The target was a VCBS repeat-containing protein from Bacillales.

Target sequence: MSQASIDFIALVRSCIPEEAEIVTLLQDGAPAAILYGDVDRDGQPEITALYRYLDGTYLFSLKEYGGNWFPIGSAATGRRQGLRDFIAAPVSRKEGCDLIIGWQRDDGSAAELDIVSWTETGFQRLIPHGTTYHHLEVEDMPTRGVQDGVCELAIWLREQGQAFRVDTYRWEPYRLVPAEDTHSHYFQKVARYYEALVEEQPDRAELYRGYLEEAKRKLSHD

Starting minibinder sequence: MPGKRYRENVFKIYEKLRKVFPVHSKPFIRIMRPLLRFHGLPLEEILRSMTPEEREEFLRALR

The predicted pose of the binder on its target:
């Protein structure tokens, strides 16, 4: 009980210009873009935030030393879009966190994916520009029943109505590669999704049954 | 241009940092780089706040 509650919003505001605004996510409740996680991988969590200032969006991390919080990394993102996702997760390696950031495209339908990692010289991009998604899931997916402490990404790309092309990916330096060894686990979720749609939307059941059968085929692939 | 209050707050962050780490230490340099590059901490003012020995050590470590 001697450890005081930390007001992360007030702390972040003390380290940014008065005119700056902490970014909020395009989600119910408009949560602040503030994460608590071990981004420098020393076993102690940092506070990492996004803020808008003038025409730019900036990323920075704060670390506690001796009761005081100091910036240990800052970057201009080059982005001006709305924020769909802001997630701390181990993607490039076990333990600690990378930052997964989804930027809403102007038309409001898809998002653009950035994944970044803290380094001693600044934030480093882990993937090239240009990856898009409509729905993203981040999970340490078991392969042959075993989780390895590193998250994979499921990317859902809309094709029509509520039907999506879905695949799973893992990071390898400096790209996402297919993670087919997760299909027997992940595509159970995809199959359940389409089973529900077939029941909920009988007028479109034949469409969604086609997607369901594709998901079942991926479940049985190796 | 950032306002006076923000620049004063950033300088106070630097002053707190001086109390925690020697100016040549790796944690000091790690924190000073974003302060100088992104948060507008003026290098000339911080050098004036250092002793001559500290300036030499800091500039050597900063390279």
């Amino acid at each position: 009980m001697s450890q005081a509650s930390i007001d992360f919003i007030a702390l972040v505001r003390s380290c940014i210009p008065e005119e700056a605004e902490i970014v909020t996510l395009l989600q119910d409740g408009a949560p602040a873009a503030i994460l608590y996680g071990d981004v420098d991988r020393d076993g102690q969590p940092e506070i990492t935030a996004l803020y808008r200032y003038l025409d730019g969006t900036y990323l920075f991390s704060l670390k506690e030393y001796g009761g005081n919080w100091f910036p240990i990394g800052s970057a201009a993102t080059g982005r001006r879009q709305g924020l769909r996702d802001f997630i701390a997760a181990p993607v490039s390696r076990k333990e600690g966190c990378d930052l997964i950031i989804g930027w809403q495209r102007d038309d409001g339908s898809a998002a653009e994916l950035d994944i970044v990692s803290w380094t001693e010289t600044g934030f480093q991009r882990l993937i090239p520009h240009g990856t898009t998604y409509h729905h993203l899931e981040v999970e340490d997916m078991p392969t042959r029943g075993v989780q390895d402490g590193v998250c994979e990404l499921a990317i859902w790309l809309r094709e029509q109505g509520q039907a999506f092309r879905v695949d799973t990916y893992r990071w390898e330096p400096y790209r996402l590669v297919p993670a087919e060894d997760t299909h027997s686990h992940y595509f159970q979720k995809v199959a359940r999704y389409y089973e529900a749609l077939v029941e909920e939307q009988p007028d479109r059941a034949e469409l969604y049954r086609g997607y369901l059968e594709e998901a079942k085929r991926k479940l049985s692939h190796d | 241009m950032p306002g006076k209050r923000y620049r004063e707050n950033v300088f106070k962050i630097y002053e707190k940092l001086r109390k925690v780490f020697p100016v040549h230490s790796k944690p000091f340099i790690r924190i000073m780089r974003p302060l100088l590059r992104f948060h507008g901490l003026p290098l000339e003012e911080i050098l004036r706040s250092m002793t001559p020995e500290e300036r030499e050590e800091f500039l050597r470590a900063l390279r």

All structures and effects on binding described here were computed predictions, plausible estimates at best, and none was measured.

The first candidate carried Y6F, in helix 1 of the binder. Y6 lay against target residues I16 and P17 and made a backbone hydrogen bond to E18. The binder bearing Y6F was predicted to underperform the starting sequence, which remained the working design. No reliable binding pose emerged for the mutant. Phenylalanine keeps the ring of tyrosine but lacks its hydroxyl, so that group may have mattered, although the original contacts did not show how.

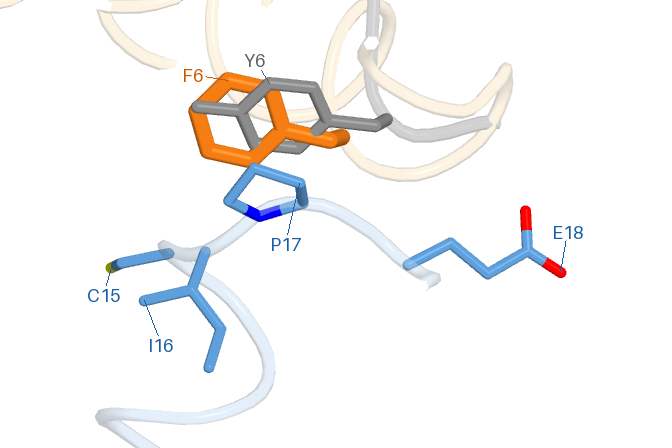
Y6F is shown near target residues C15, I16, P17 and E18, with the old side chain in gray, the new one in orange and the target's residues in blue. Here and below, any dashes link polar atoms that lie close in one sampled model; only those that persist from model to model count as bonds in the text.

In helix 2, the mutation F38H replaced a ring that rested on the target's S74 and A75. This mutant was expected to bind less avidly than the working design and was set aside. Its placement on the target was uncertain. Histidine is smaller and more polar than phenylalanine, and perhaps covered this stretch of strand less well.

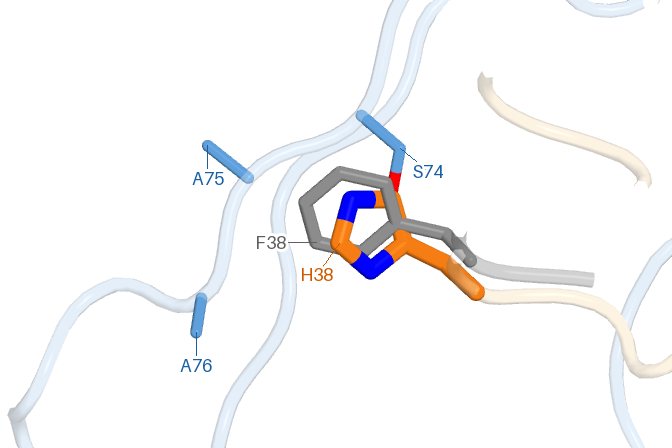
F38H is shown beside target residues S74, A75 and A76.

The mutation I13L altered a helix 1 residue in contact with the target's F70. The modelled interface was likely worse than that of the working design, so I13 was retained. The candidate had no well-defined bound position. Because leucine and isoleucine differ in branching but not in size, the result suggested that hydrophobic bulk alone did not satisfy this site.

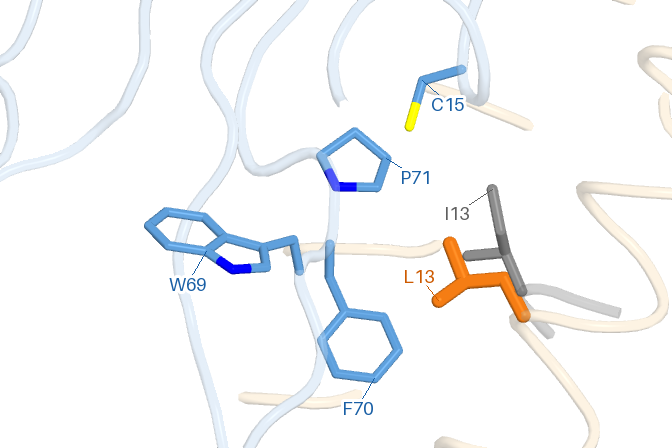
I13L is overlaid on the earlier design's pose, near target residues C15, W69, F70 and P71.

One helical turn along, the binder's L17 also touched target F70, and the next candidate carried L17N. It fell short of the working design in the prediction and was dropped. Its new contacts could not be assigned with confidence. A short, polar amide was presumably a poorer partner than leucine for the aromatic ring.

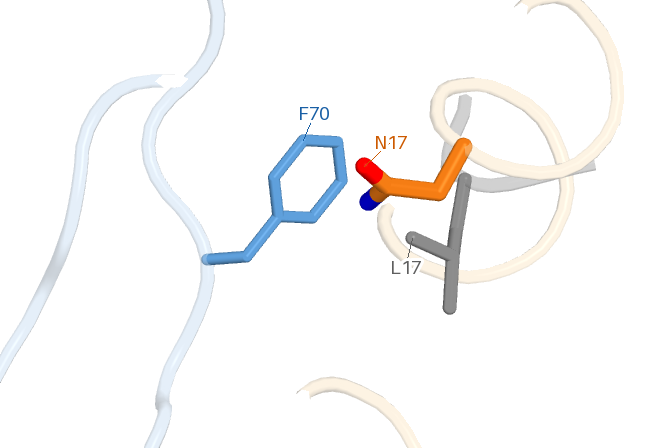
L17N is superimposed on the earlier design's pose beside target residue F70.

The mutation H39A removed a helix 2 imidazole that formed a hydrogen bond with the target's S74. Predicted binding was weaker than for the working design, and histidine stayed. The mutant found no convincing pose. An alanine side chain cannot form hydrogen bonds, so losing the link to S74 was a plausible cause.

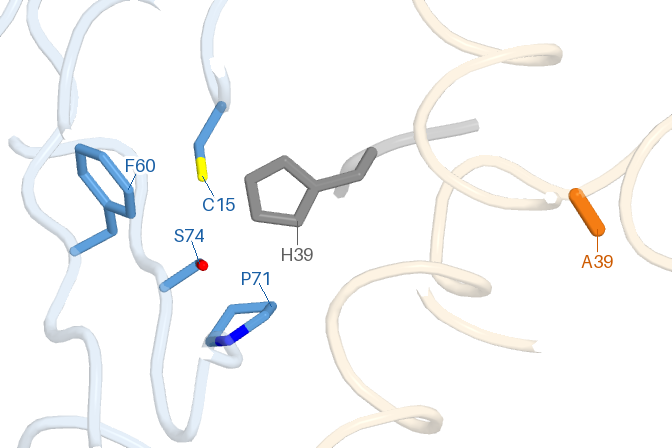
H39A is laid onto the earlier design's pose among target residues C15, F60, P71 and S74.

With Y6K, a flexible, charged chain replaced the binder's tyrosine next to target residues I16, P17 and E18. The computed interface ranked below that of the working design, which was left unchanged. No dependable complex was obtained. Taken with Y6F, this suggested that the target loop preferred the whole tyrosine side chain to either a bare ring or a long chain with a polar tip.

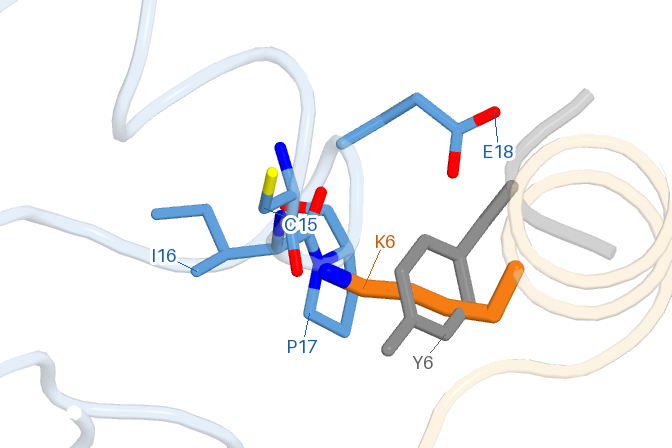
Y6K is overlaid on the earlier design's pose, near target residues C15, I16, P17 and E18.

The next candidate, I13K, put lysine in place of the isoleucine that leaned on target F70. The binder bearing it was predicted to outperform the working design by a wide margin. K13 still lay against F70 and added a hydrogen bond to the backbone of target W69. Elsewhere, the binder's Y6 gained both packing and a hydrogen bond with target C15, the latter to its backbone, and the binder's F38 reached target Y58. Lysine probably suited the site because its methylene groups could cover the ring while its amine reached a backbone carbonyl, which neither isoleucine nor leucine could do. The I13K mutant became the working design.

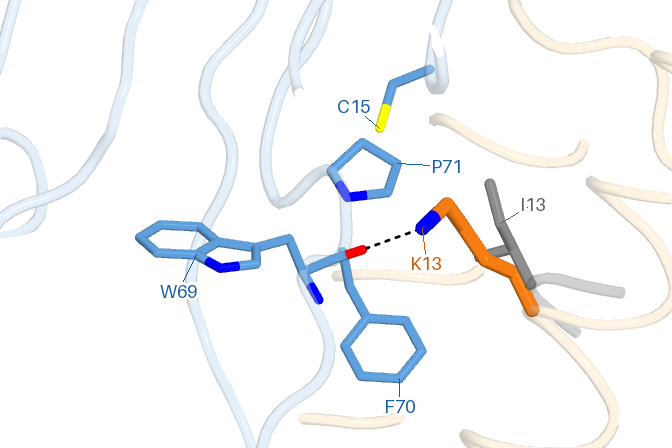
I13K is shown with target residues C15, W69, F70 and P71.

On this background, F21Q changed a binder loop residue that packed against the target's Y65. The mutant was expected to bind far less avidly than the working design and was discarded. Q21 only grazed Y65, although the binder's P27 now met that ring. The proline contact apparently could not make up for the lost pairing of two aromatic side chains.

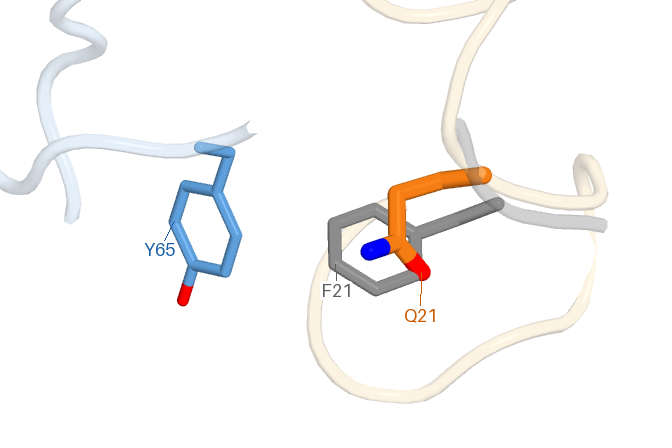
F21Q is shown next to target residue Y65.

The mutation L17A shortened the binder's leucine adjoining target F70. The modelled interface was much worse than that of the working design, so leucine was kept. A17 still touched F70, and the binder's P27 gained contact with target Y65. However, the binder lost the hydrogen bond from Y6 to the backbone of target C15, along with the packing of I31 on target P71 and of H39 on target F60. Considered with L17N, this implied that the nonpolar bulk of leucine helped seat the binder across the wider interface.

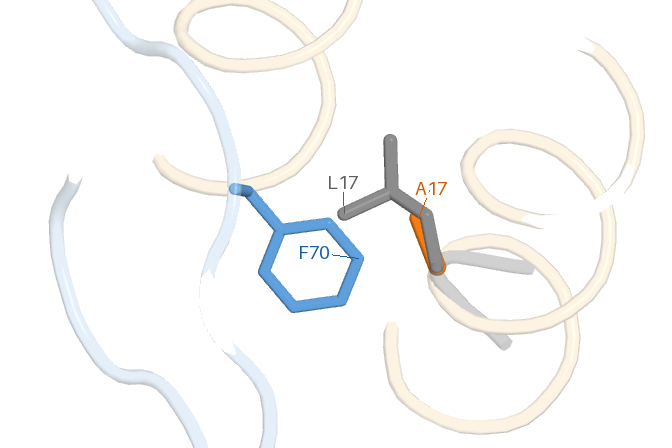
L17A is shown beside target residue F70.

F38H was then tried in the presence of K13, where the binder's F38 contacted target Y58 as well as S74 and A75. This candidate was predicted to perform far below the working design and was not retained. It could not be placed reliably on the target. The results on both backgrounds pointed to a preference for the larger, less polar phenyl ring.

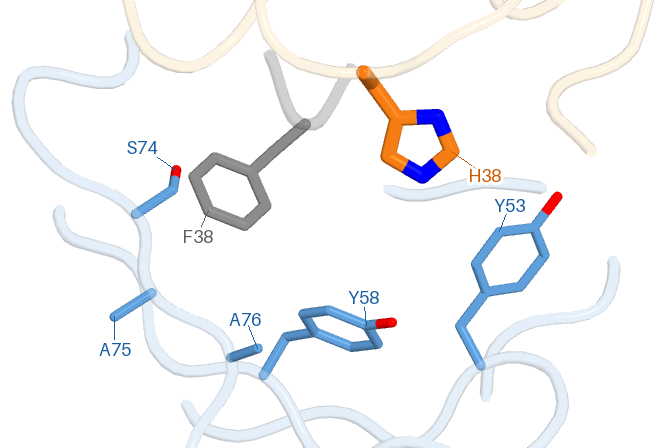
F38H is superimposed on the earlier design's pose among target residues Y53, Y58, S74, A75 and A76.

The mutation L41I affected a binder loop residue that had no consistent contact with the target. Predicted binding was much weaker than for the working design, and L41 remained. No clear binding pose emerged, and the contacts did not explain the loss. Branching closer to the backbone may have disturbed the binder's own fold.

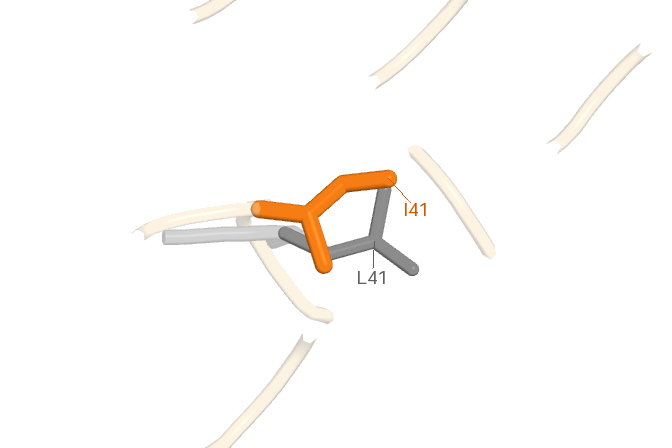
L41I is shown with no target residue near enough to be drawn.

In helix 2, P34H replaced a proline that nestled against the target's P71, I72 and G73. The computed interface was far poorer than that of the working design, so proline was kept. The mutant's bound arrangement was uncertain. A compact proline ring can sit very close to a strand, and the larger, polar histidine may have prevented that approach.

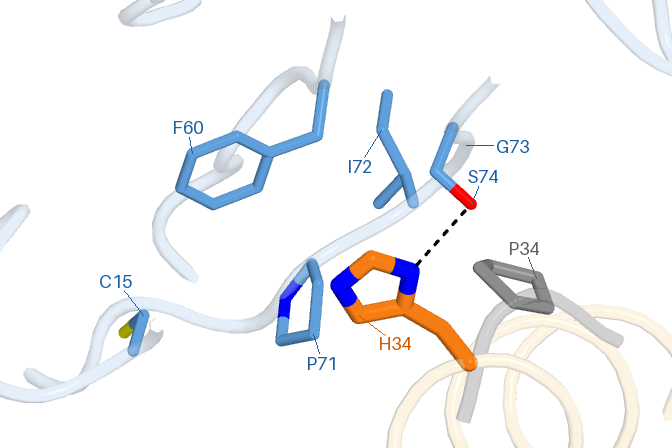
P34H is shown with target residues C15, F60, P71, I72, G73 and S74.

The candidate carrying P42V changed a binder loop proline that made no lasting contact with the target. It was predicted to underperform the working design severely and was set aside. It yielded no trustworthy complex, so the contacts offered no explanation. One possibility was that proline, by restricting the backbone, held the loop after helix 2 in a useful shape.

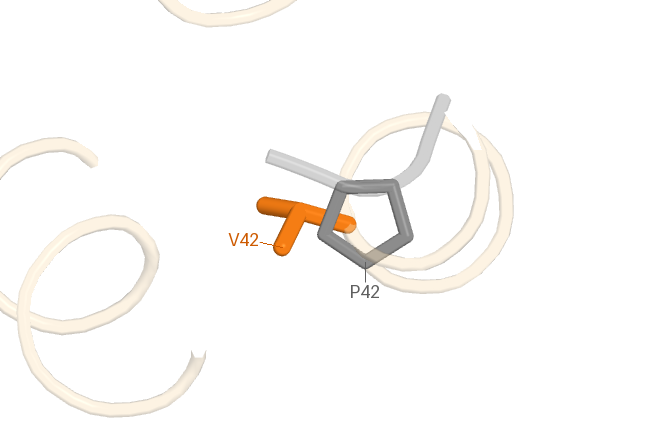
P42V is laid onto the earlier design's pose, with no target residue close enough to appear.

The mutation K16W lay in helix 1, where K16 of the working design formed a hydrogen bond with the target's N68. The mutant was expected to bind more avidly than the working design. In place of that bond, W16 spread across target residues Y65, G66 and F70. The binder's R33 also gained a hydrogen bond to the backbone of target E120 and contact with T121, while its I31 lost touch with target P71. The broad indole ring probably buried enough of this aromatic patch to outweigh the lost polar contact. K16W joined I13K in the working design.

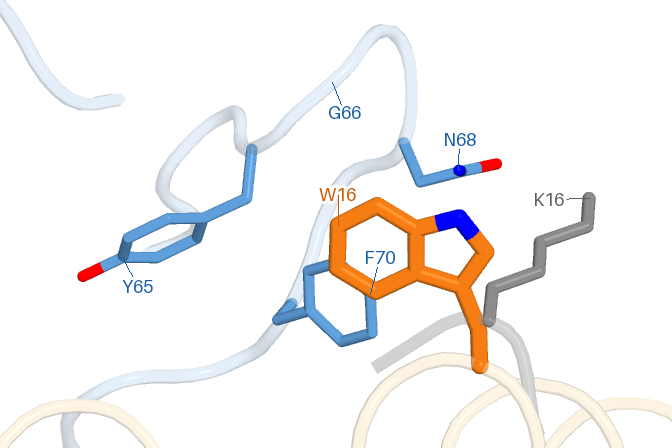
K16W is shown among target residues Y65, G66, N68 and F70.

Next, L35H changed a helix 2 leucine that rested on the target's P71. The modelled interface was much worse than that of the working design, and the mutation was dropped. Its contacts could not be established reliably. The nonpolar ring of P71 offers histidine no hydrogen-bonding partner, so burying an imidazole there was probably costly.

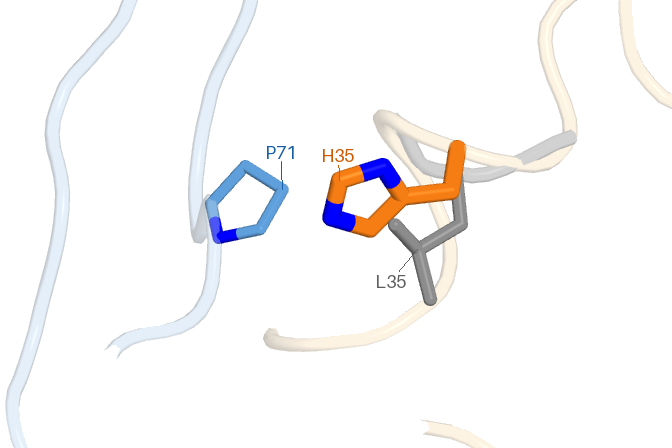
L35H is overlaid on the earlier design's pose beside target residue P71.

The mutation K13E reversed the charge of the binder residue that lay on target F70 and bonded to the backbone of W69. The binder bearing it was predicted to fall far short of the working design, so K13 stayed. No credible pose was found. Glutamate is shorter than lysine and, when charged, cannot donate a hydrogen bond to a backbone carbonyl. Together with the results for isoleucine and leucine, this supported a need for both reach and a donor at the tip.

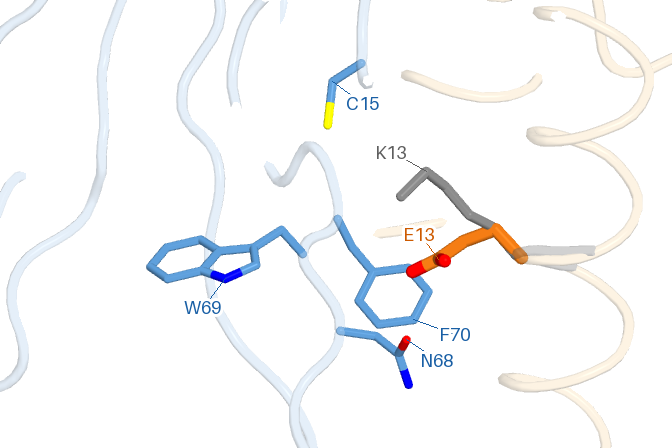
K13E is superimposed on the earlier design's pose near target residues C15, N68, W69 and F70.

The best design overall therefore carried I13K and K16W. It ranked far above the starting binder, and its interface was predicted with confidence.

Final sequence: MPGKRYRENVFKKYEWLRKVFPVHSKPFIRIMRPLLRFHGLPLEEILRSMTPEEREEFLRALR

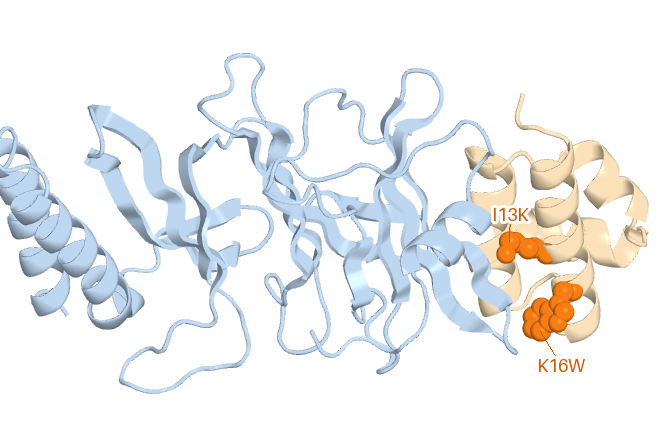
The whole final complex is shown with the target in pale blue, the binder in pale orange and the side chains changed by I13K and K16W as orange spheres.

The predictions favored a binder that covered the target's strand residues from Y65 to A76 with aromatic and aliphatic side chains, supported by well-placed hydrogen bonds. In helix 1, they favored tyrosine at position 6 against the target's C15 to E18, lysine at 13 to reach the backbone of W69, tryptophan at 16 across Y65 and F70, and leucine at 17 on F70. In the following loop, phenylalanine at 21 suited target Y65. Helix 2 did best with a compact proline at 34 and a nonpolar leucine at 35 around target P71, a phenyl ring at 38 against Y58 and S74 to A76, and histidine at 39 to bond with S74. The binder's R30 formed salt bridges with target D40 and E120, and its I31 contacted Y65 and F70, but neither was mutated, so their importance remained untested.

The predictions disfavored smaller or more polar replacements at binder positions 17, 21, 35 and 38, histidine at 34, alanine at 39, and an acidic or purely hydrophobic residue at 13. They also argued against assuming that a conservative mutation such as Y6F was harmless, or that L41 and P42 were free to vary because they made no steady contact with the target.